Two helices joined by a short loop make up the starting design, a 68-residue minibinder modelled against a cytochrome b5 heme-binding domain-containing protein from Trypanosomatidae. Every structure here, and every rise, fall or tie in ranking, is a computed estimate rather than a measurement.

Target: MTTTFTAEQLAHFVGHDGSPIYISVKGNVYDCTTGSNFYGQDGPYKCFAGKEVSRGLAKMILTGEEDNSGWDNLSEQHMSTLNGWVEKFNSKYPVVGTFQPDPEFKSRGEKFDP
Starting design: LGLEKLNPKLRRKYEEMFREMLEDELDSVARLAGRMPPEEIEGRFRENVRRFLRWMRRMVRRDIRRQQ

Modelled complex:
Amino acid sequence: MTTTFTAEQLAHFVGHDGSPIYISVKGNVYDCTTGSNFYGQDGPYKCFAGKEVSRGLAKMILTGEEDNSGWDNLSEQHMSTLNGWVEKFNSKYPVVGTFQPDPEFKSRGEKFDP
Amino acid sequence: LGLEKLNPKLRRKYEEMFREMLEDELDSVARLAGRMPPEEIEGRFRENVRRFLRWMRRMVRRDIRRQQ
């Protein structure tokens, strides 16, 4: 049985007080603790820790403003970039579960440009 | 940025992070080139690099102080 994480559950895994760092990309939850230089509390991308970040990675928007929002409306071009990020995360970090979207996840993503 | 003032371990860390960030951003630019307005791609790239350098400048300044 695969472990699932809601957005609320995932938000606890931000590297605070020795906790692991989890990041969801295309619905796969990765243990990114070895990437703490980037995603830890002092890192330039700490805003990704504990979130579903597919839209931001796809669109080169690294500020968190489209995080935790559905990605199925992404343009073909942005989807290609997202798939490139999935390849990178698969090469670097173990998968520890899957992201469980809330009922508004898809509609939140549809408010943003593809 | 003051990287030359850091011990070699910290300097290497920041240099490697900067290189990795640029490689990732350029990979994204390459995937989008010719398929989106170049002005939009350039804007996103510039903003991401600017934010990273602001972060790095802040951290390097902190680490220099900690070496004193």
């Amino acid at each position: 049985m695969t472990t699932t994480f809601t957005a609320e559950q995932l938000a606890h895994f931000v590297g605070h007080d020795g906790s692991p760092i989890y990041i969801s990309v295309k619905g796969n939850v990765y243990d990114c603790t070895t990437g703490s230089n980037f995603y830890g509390q002092d890192g330039p991308y700490k805003c990704f820790a504990g979130k579903e970040v597919s839209r931001g990675l796809a669109k080169m928007i690294l500020t968190g403003e489209e995080d935790n929002s559905g990605w199925d409306n992404l343009s073909e071009q942005h989807m290609s970039t997202l798939n490139g990020w999935v390849e990178k995360f698969n090469s670097k970090y173990p998968v520890v579960g899957t992201f469980q979207p809330d009922p508004e996840f898809k509609s939140r993503g549809e408010k943003f440009d593809p | 940025l003051g990287l030359e003032k850091l011990n070699p371990k910290l300097r290497r860390k920041y240099e490697e992070m900067f290189r990795e960030m640029l490689e990732d951003e350029l990979d994204s630019v390459a995937r989008l080139a010719g398929r989106m307005p170049p002005e939009e791609i350039e804007g996103r790239f510039r903003e991401n690099v600017r934010r990273f350098l602001r972060w790095m400048r802040r951290m390097v300044r902190r680490d220099i102080r900690r070496q004193q």

In helix 1, the binder's Met17 packs on target Asn37, Phe38 and Pro44, with Lys13 beside it on Asn37. Further along, Glu20 forms a salt bridge with target Lys92, while Asp24 and Asp27 both pair with Lys88; Asp24 also touches Trp85. Ser28 meets Met60, Arg31 meets Thr81, and Leu32 and the loop's Arg35 rest on Gln77. In helix 2, Arg44 and Asn48 hydrogen-bond to the backbones of target Lys59 and Met60. Phe52 and Trp55 cover Pro44, Trp55 also hydrogen-bonds to the backbone of Asp42, and Arg62 forms a salt bridge with Asp42.

This is the first template. Each set of mutations is made on the current template, and a set that ranks higher becomes the next one.

## Design 1: positions 25, 27 and 28

What happens when E25M, D27Q and S28F are made together in helix 1?

Prediction: The trio is predicted to improve binding, and it becomes the template. Met25 packs on target Met60, which Glu25 only grazed. Phe28 spreads over Lys59, Met60 and Thr81, where Ser28 met Met60 alone. Gln27 gives up Asp27's salt bridge with Lys88, but Glu20 gains one there. Which mutation helps is not isolated.

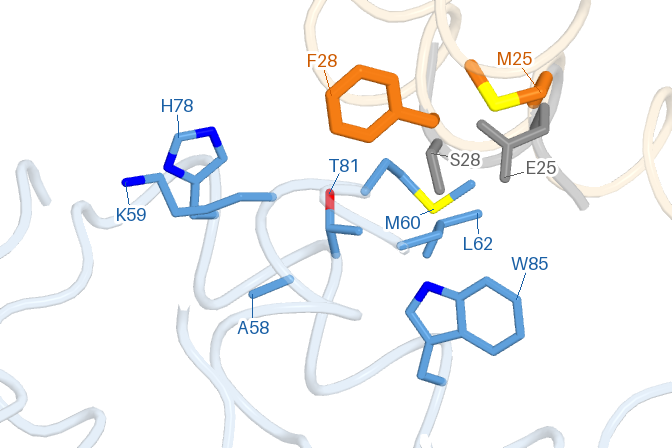
Close-up of S28F and E25M, old side chains gray and new ones orange, with target Ala58, Lys59, Met60, Leu62, His78, Thr81 and Trp85 in blue. In every panel, a dashed line is a polar contact in that particular model; only those that persist from model to model count as bonds in the text.

## Design 2: positions 36, 42 and 47

How does the template respond to M36L in the loop, with E42L and E47R in helix 2?

Prediction: The set is predicted to be neutral, so the template stays. Leu36 touches target His78 more lightly than Met36 did. Positions 42 and 47 have no steady target contact before or after, and Arg51 picks up Leu62. So little changes at the interface that a flat result seems reasonable.

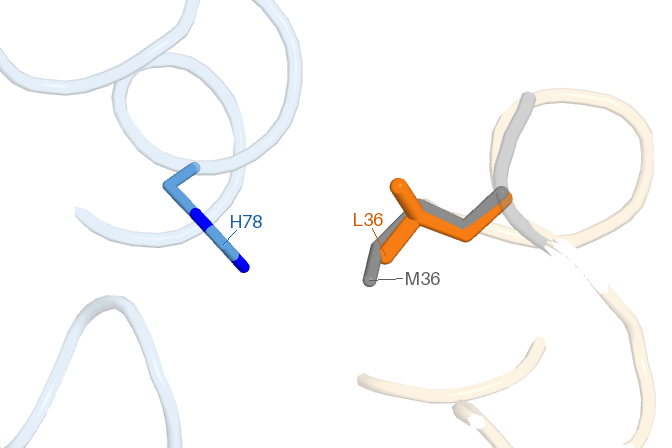
Close-up of M36L, with target His78 drawn.

## Design 3: positions 24, 35 and 48

Can D24M, R35Y and N48I, two of them swaps to nonpolar side chains, serve the template better?

Prediction: Predicted affinity falls sharply, and the template is kept. Met24 still packs on target Trp85 but loses Asp24's salt bridge with Lys88, and Glu20's bridge to Lys88 goes too. Ile48 packs on Met60 without Asn48's hydrogen bond to its backbone. Tyr35 holds Gln77 and adds Glu76. The likeliest cost is at Lys88, since uncharged Met cannot pair with a lysine, though the mutations are not separated.

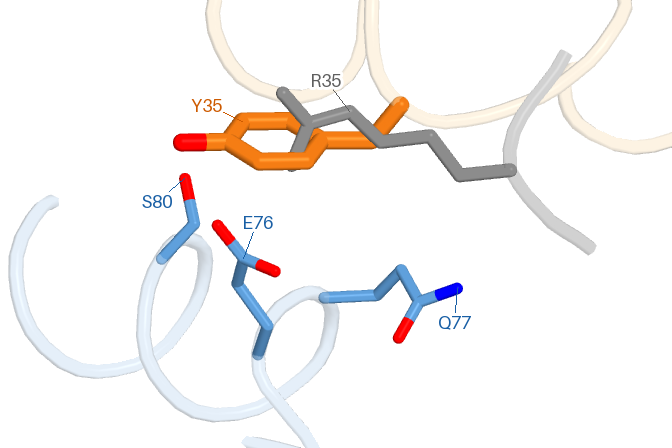
Close-up of R35Y, with target Glu76, Gln77 and Ser80 drawn.

## Design 4: positions 17 and 24

Suppose helix 1 takes M17Q and D24N. Does the template gain or lose?

Prediction: It ranks far lower, and the mutations are dropped. Gln17 hydrogen-bonds to the backbone of target Asn37 but gives up Met17's packing on Asn37, Phe38 and Pro44. Asn24 keeps Trp85 and a hydrogen bond to Lys88, but not the salt bridge. Polar Gln probably suits Phe38 and Pro44 less well than Met does; how much of the drop belongs to D24N is unknown.

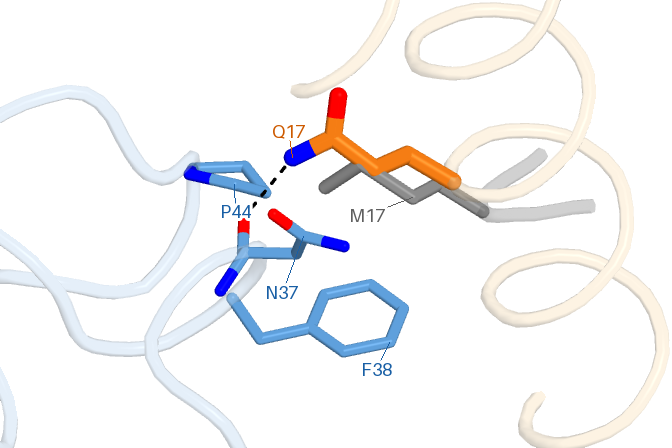
Close-up of M17Q, with target Asn37, Phe38 and Pro44 drawn.

## Design 5: positions 17, 31 and 62

What do M17T and R31T in helix 1, plus R62K in helix 2, do to the template?

Prediction: Together they are predicted to impair binding severely, so the template stands. Thr17 still packs on target Phe38 and Pro44 but loses Asn37. Thr31 rests on Ser80 and Thr81, and Lys62 preserves the salt bridge with Asp42. Elsewhere, Glu20 loses Lys88. Thr17's smaller side chain may fill less space than Met17's, but the contacts only partly account for so large a drop.

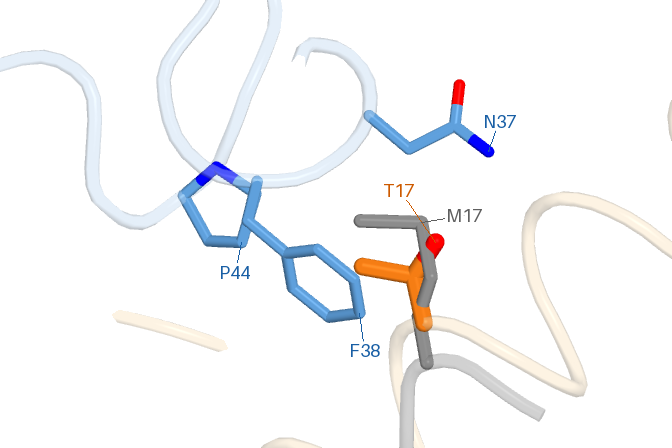
Close-up of M17T, with target Asn37, Phe38 and Pro44 drawn.

## Design 6: positions 4, 25 and 28

Now E4H near the start of the chain joins M25Q and F28N, which replace two nonpolar side chains with polar ones. Which way does the ranking move?

Prediction: This design is superior by the score and becomes the new template. Gln25 has no steady contact where Met25 packed on target Met60. Asn28 trades Phe28's broad packing for a hydrogen bond to Thr81, still touching it. Arg31 gains a salt bridge with Glu87, while position 4 touches nothing throughout. A polar side chain may suit Thr81 well, though the gain belongs to the set.

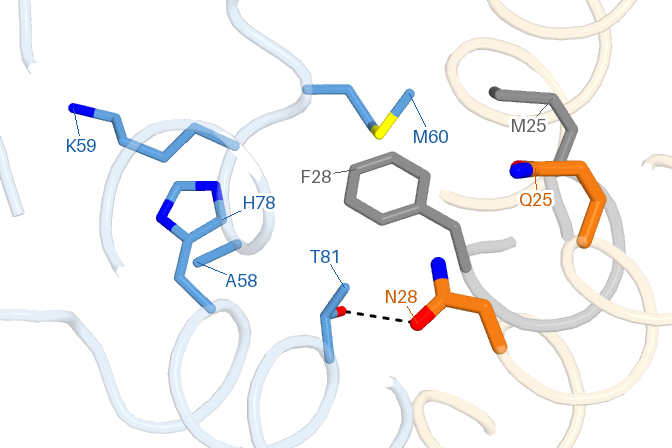
Close-up of F28N and M25Q, with target Ala58, Lys59, Met60, His78 and Thr81 drawn.

## Design 7: positions 13 and 17

Would K13Q and M17F, neighbors along helix 1, improve the new template?

Prediction: Predicted affinity drops steeply, and neither mutation is carried forward. In the template, Lys13 packs on target Asn37, and Met17 on Asn37, Phe38 and Pro44. The variant has no reliable modelled placement, so its contacts cannot be read. Phe is nonpolar like Met but bulkier and more rigid, and may not fit the same space.

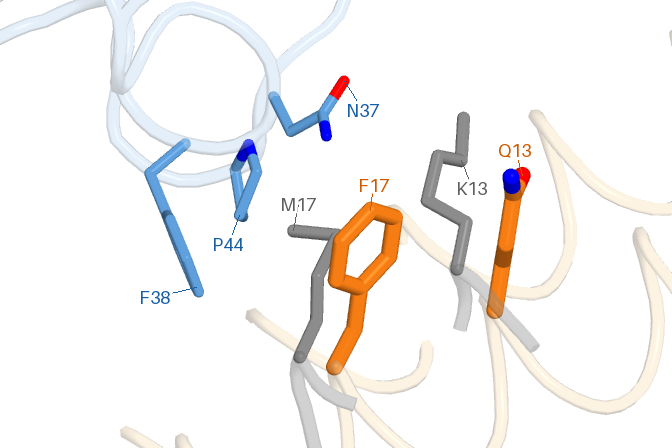
Close-up of M17F and K13Q, with target Asn37, Phe38 and Pro44 drawn.

## Design 8: positions 17, 35 and 36

How does the template fare with M17H in helix 1, and R35Y and M36S in the loop?

Prediction: The trio is strongly deleterious by prediction, leaving the template unchanged. At stake are Met17's packing on target Asn37, Phe38 and Pro44, Arg35's salt bridge with Glu76, and Met36's contact with Gln77. The model cannot place the variant with confidence. One plausible cost is that uncharged Tyr35 cannot replace the pairing with Glu76.

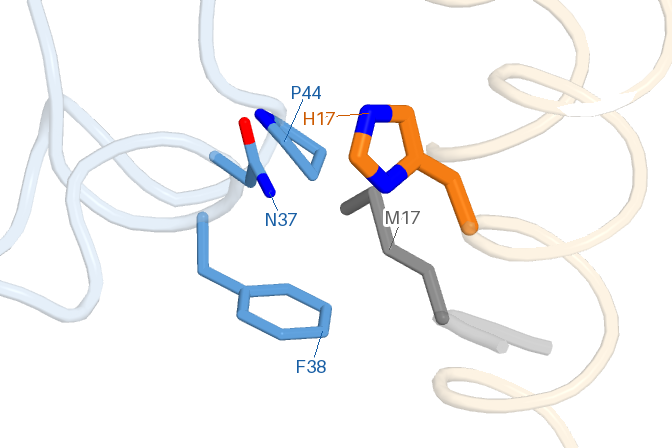
Close-up of M17H, with target Asn37, Phe38 and Pro44 drawn.

## Design 9: positions 13, 17 and 48

K13L and M17I make helix 1 more greasy, while N48P puts a proline in helix 2. What follows?

Prediction: The design ranks far lower, and the template remains. Lys13 and Met17 had packed on target Asn37, with Met17 also on Phe38 and Pro44; Asn48 only brushed Met60. No trustworthy pose emerges for the variant. Proline commonly disrupts helices, so N48P may harm the binder's own shape, but the other two mutations could contribute.

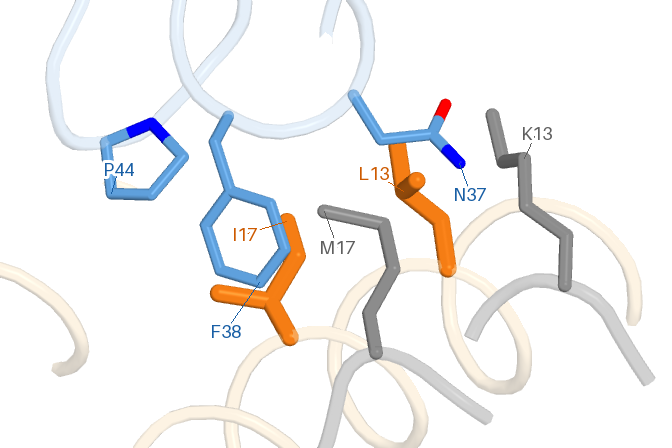
Close-up of M17I and K13L, with target Asn37, Phe38 and Pro44 drawn.

## Design 10: positions 32, 52 and 62

Is the template helped by L32F in helix 1 with F52K and R62H in helix 2?

Prediction: No; binding is predicted to be heavily impaired, and the template holds. Before the change, Leu32 packs on target Gln77, Phe52 on Pro44, and Arg62 forms a salt bridge with Asp42. Afterwards the complex is not modelled confidently. Charged Lys52 is probably a poor substitute for an aromatic ring against Pro44, though its share of the loss is unresolved.

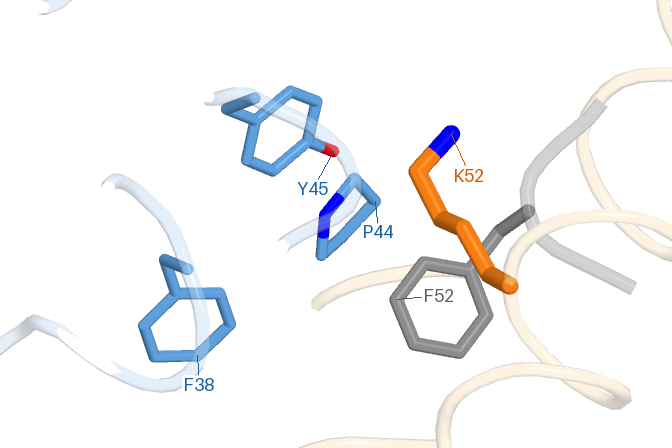
Close-up of F52K, with target Phe38, Pro44 and Tyr45 drawn.

## Design 11: positions 48, 51 and 55

What if helix 2 carries N48I, R51I and W55Y?

Prediction: The result is far inferior by the score, so the template is retained. Yet Tyr55 keeps all of Trp55's listed contacts: packing on target Gly43 and Pro44, and the hydrogen bond to the backbone of Asp42. Ile48 even packs more firmly on Met60. Only Ile51 weakens, barely meeting Leu62. These contacts do not explain a drop of this size.

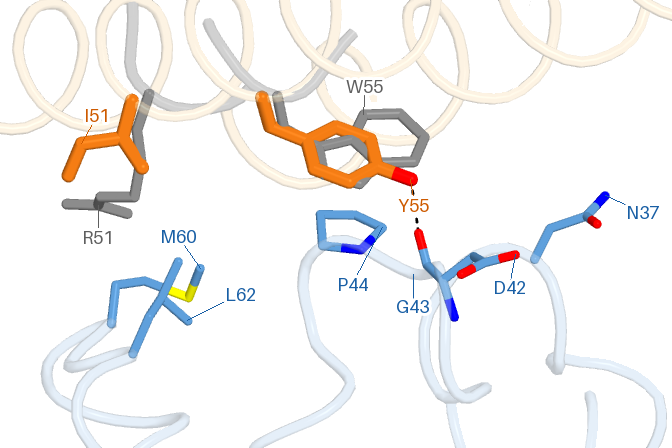
Close-up of W55Y and R51I, with target Asn37, Asp42, Gly43, Pro44, Met60 and Leu62 drawn.

## Design 12: positions 51, 52 and 55

Three conservative-looking swaps, R51K, F52Y and W55L, enter helix 2. Do they pass unnoticed?

Prediction: Predicted affinity falls by a large margin, and the template survives. It has Arg51 on target Leu62, Phe52 on Pro44, and Trp55 on Gly43 and Pro44 with a hydrogen bond to the backbone of Asp42. The variant's placement is too uncertain to compare. Leu55 has no polar side-chain group to remake that hydrogen bond, which may be part of the cost.

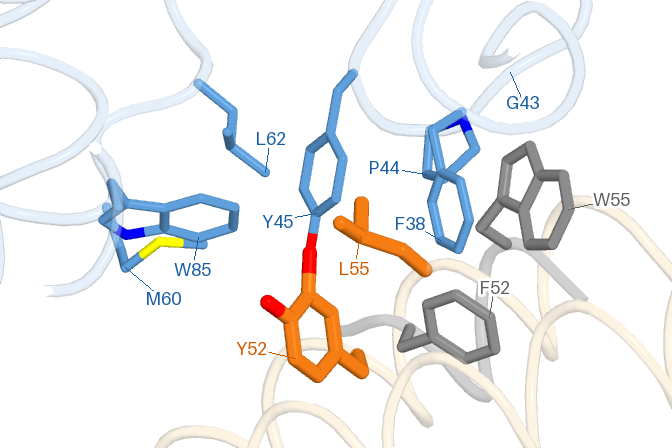
Close-up of W55L and F52Y, with target Phe38, Gly43, Pro44, Tyr45, Met60, Leu62 and Trp85 drawn.

## Design 13: positions 13, 31 and 55

Consider K13Q and R31K in helix 1 with W55Q in helix 2. What is the effect on the template?

Prediction: The combination is predicted to be highly deleterious, and it is set aside. Lys13's packing on target Asn37, Arg31's salt bridge with Glu87 and Trp55's contacts with Asp42, Gly43 and Pro44 are all put at risk, and the variant has no dependable pose. Lys31 keeps the positive charge, so the loss of Trp55's large aromatic surface is a likelier contributor.

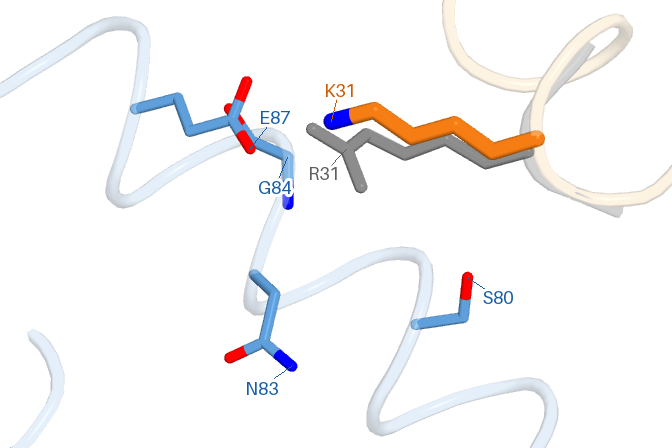
Close-up of R31K, the variant laid onto the earlier design's pose, with target Ser80, Asn83, Gly84 and Glu87 drawn.

## Design 14: positions 16 and 47

Neither Glu16 nor Glu47 steadily touches the target. Do E16D and E47R matter?

Prediction: They do: the pair is predicted to be beneficial and becomes the template. Arg47 now hydrogen-bonds to the backbone of target Lys59, and Arg31 gains a hydrogen bond to the backbone of Ser80. Asp16 still makes no contact. The new Arg47 bond may account for the gain, since E47R formed no such contact in the earlier neutral set, but E16D is not ruled out.

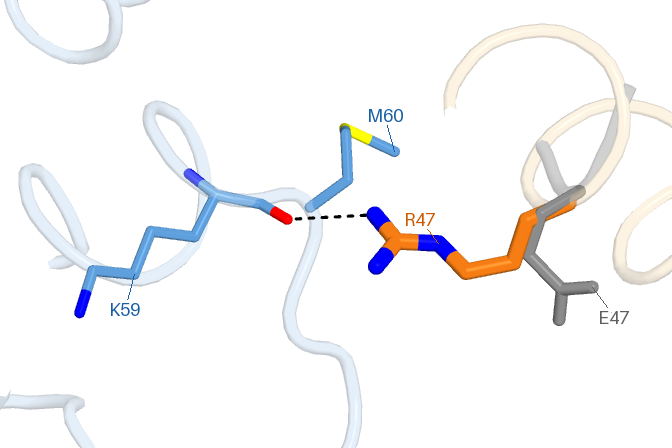
Close-up of E47R, with target Lys59 and Met60 drawn.

## Design 15: positions 28, 32 and 51

Next come N28S and L32M in helix 1, with R51E in helix 2. How does the template take them?

Prediction: The trio is inferior by the score, and the template stays. Ser28 hydrogen-bonds to target Trp85 and, through its backbone, to Thr81. Met32 shifts from Gln77 to Met60 and His78. Glu51, however, loses Arg51's hydrogen bond to the backbone of Met60 and its packing on Leu62, and Arg47 lets go of Lys59. Those helix 2 losses probably outweigh the new contacts.

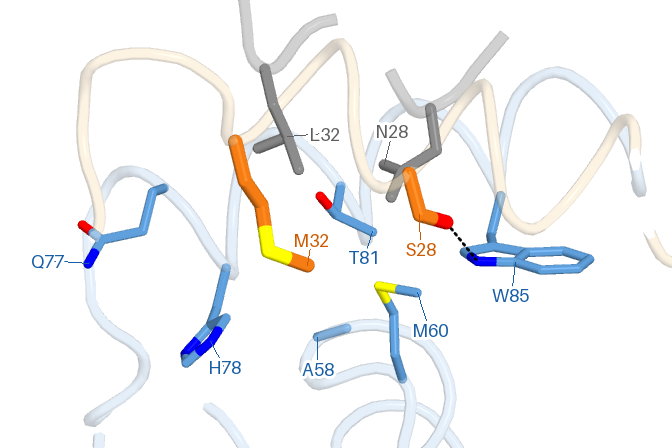
Close-up of L32M and N28S, with target Ala58, Met60, Gln77, His78, Thr81 and Trp85 drawn.

## Design 16: positions 17, 31 and 47

What becomes of the template with M17K, R31N and R47T?

Prediction: Binding is predicted to suffer badly, so none of the three is kept. The template has Met17 on target Asn37, Phe38 and Pro44, Arg31 in a salt bridge with Glu87, and Arg47 bonded to the backbone of Lys59. The variant cannot be placed reliably. Asn31 carries no charge to pair with Glu87, one likely cost among several.

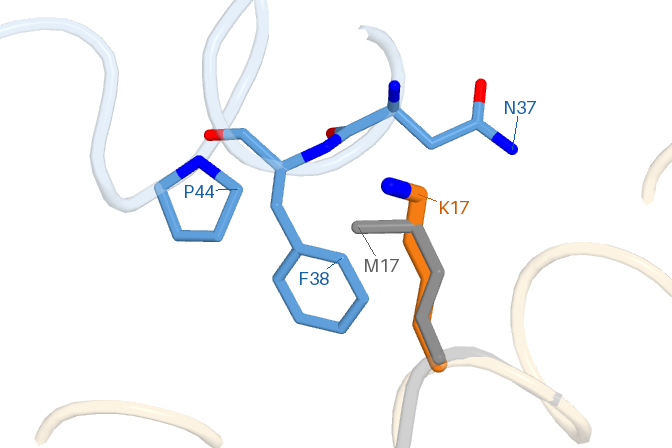
Close-up of M17K, the variant laid onto the earlier design's pose, with target Asn37, Phe38 and Pro44 drawn.

## Design 17: positions 44, 51 and 55

Can helix 2 accept R44W, R51Q and W55M at once?

Prediction: It ranks far lower than the template, which is unchanged. Arg44 had hydrogen-bonded to target His78, Arg51 to the backbone of Met60, and Trp55 to the backbone of Asp42 while covering Gly43 and Pro44. No secure pose is available for the variant. Met55 is nonpolar but lacks Trp's aromatic ring and hydrogen-bonding group, a plausible part of the loss.

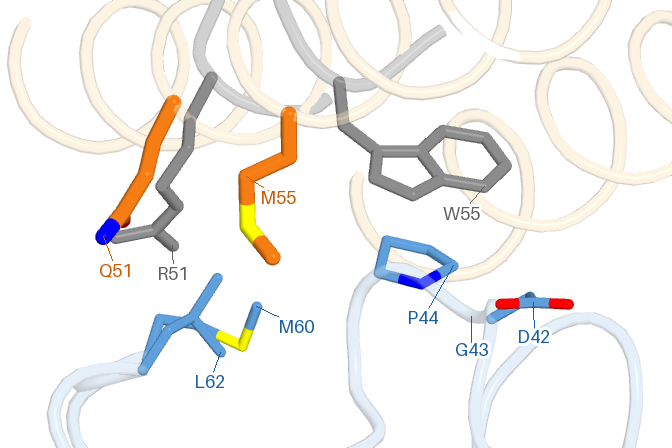
Close-up of W55M and R51Q, with target Asp42, Gly43, Pro44, Met60 and Leu62 drawn.

## Design 18: positions 17, 52 and 59

M17L and F52L keep nonpolar side chains, while M59E adds an acid. Where does the template end up?

Prediction: Predicted affinity again falls greatly, and the template is kept. Met17 had packed on target Asn37, Phe38 and Pro44, Phe52 on Pro44, and Met59 had lightly touched Asp42. The model gives no firm placement for the variant. Glu59 may repel the like-charged Asp42, but the two leucines could be at fault as well.

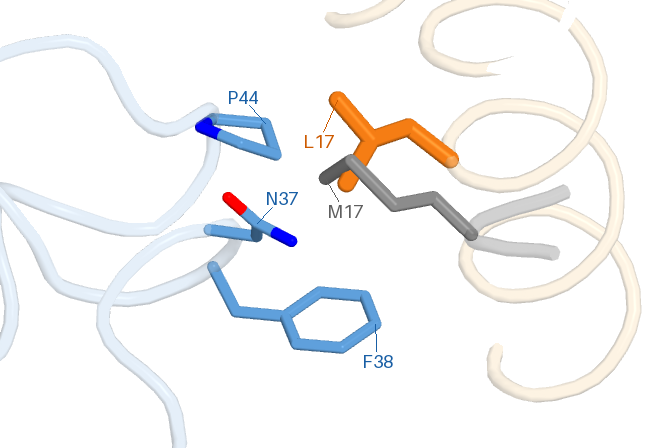
Close-up of M17L, with target Asn37, Phe38 and Pro44 drawn.

## Design 19: positions 7, 28 and 37

What do N7L and P37S, both away from the target, do alongside N28S?

Prediction: The set is predicted to impair binding, and the template is not replaced. Ser28 barely reaches target Thr81, where Asn28 packs and hydrogen-bonds. Arg47 also loses its bond to the backbone of Lys59. Positions 7 and 37 have no steady contact before or after. The shorter Ser28 probably reaches Thr81 less well, though the other mutations may act indirectly.

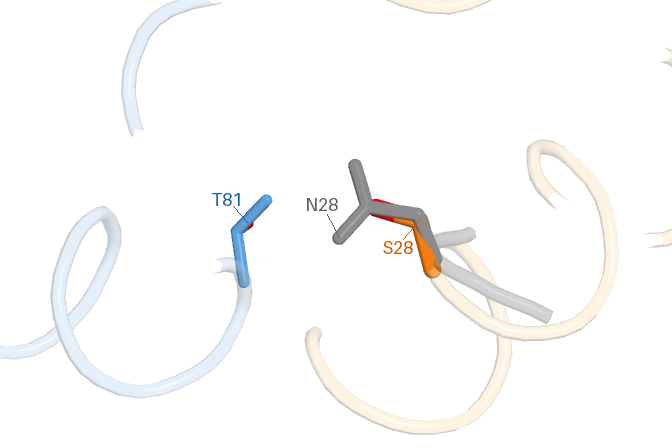
Close-up of N28S, with target Thr81 drawn.

## The best design

The template set by E16D and E47R is the best overall, and it ranks far higher than the starting design by prediction. It differs from the start by E4H, E16D, E25Q, D27Q, S28N and E47R.

Final design: LGLHKLNPKLRRKYEDMFREMLEDQLQNVARLAGRMPPEEIEGRFRRNVRRFLRWMRRMVRRDIRRQQ

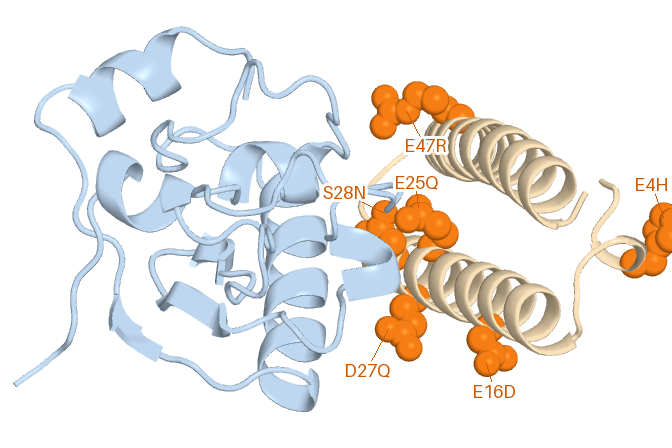
The whole final complex, target pale blue and binder pale orange, with the side chains that differ from the start as orange spheres.

## What this target wants from a binder

The predictions favor Met at binder position 17, against target Asn37, Phe38 and Pro44. Gln, Thr, Phe, His, Ile, Lys and Leu all appear in sets that rank far lower. Being nonpolar may therefore not be enough, although no set tests position 17 alone.

Across the same patch, they favor Phe52 on Pro44, and Trp55 on Gly43 and Pro44 with its bond to the backbone of Asp42. Every set that replaces either residue falls sharply, including one where Tyr55 keeps Trp55's contacts.

Charge pairing is the next theme. The best design keeps acids at 20 and 24 facing target Lys88, with Glu20 also reaching Lys92, and basic residues at 31 and 62 facing Glu87 and Asp42. Removing the acid at 24 accompanies large predicted losses. Lys62 keeps its salt bridge, so that swap is not clearly harmful.

Near Thr81, Asn28 is favored: both sets that change it to Ser rank lower. Arg47 and Arg51 are favored for their bonds to the backbones of Lys59 and Met60, and an acid at 51 is best avoided.

Positions 4, 16 and 25 have no steady contact in the best design, so their value remains open. Since the mutations were made in groups, these are preferences to test singly, not settled rules.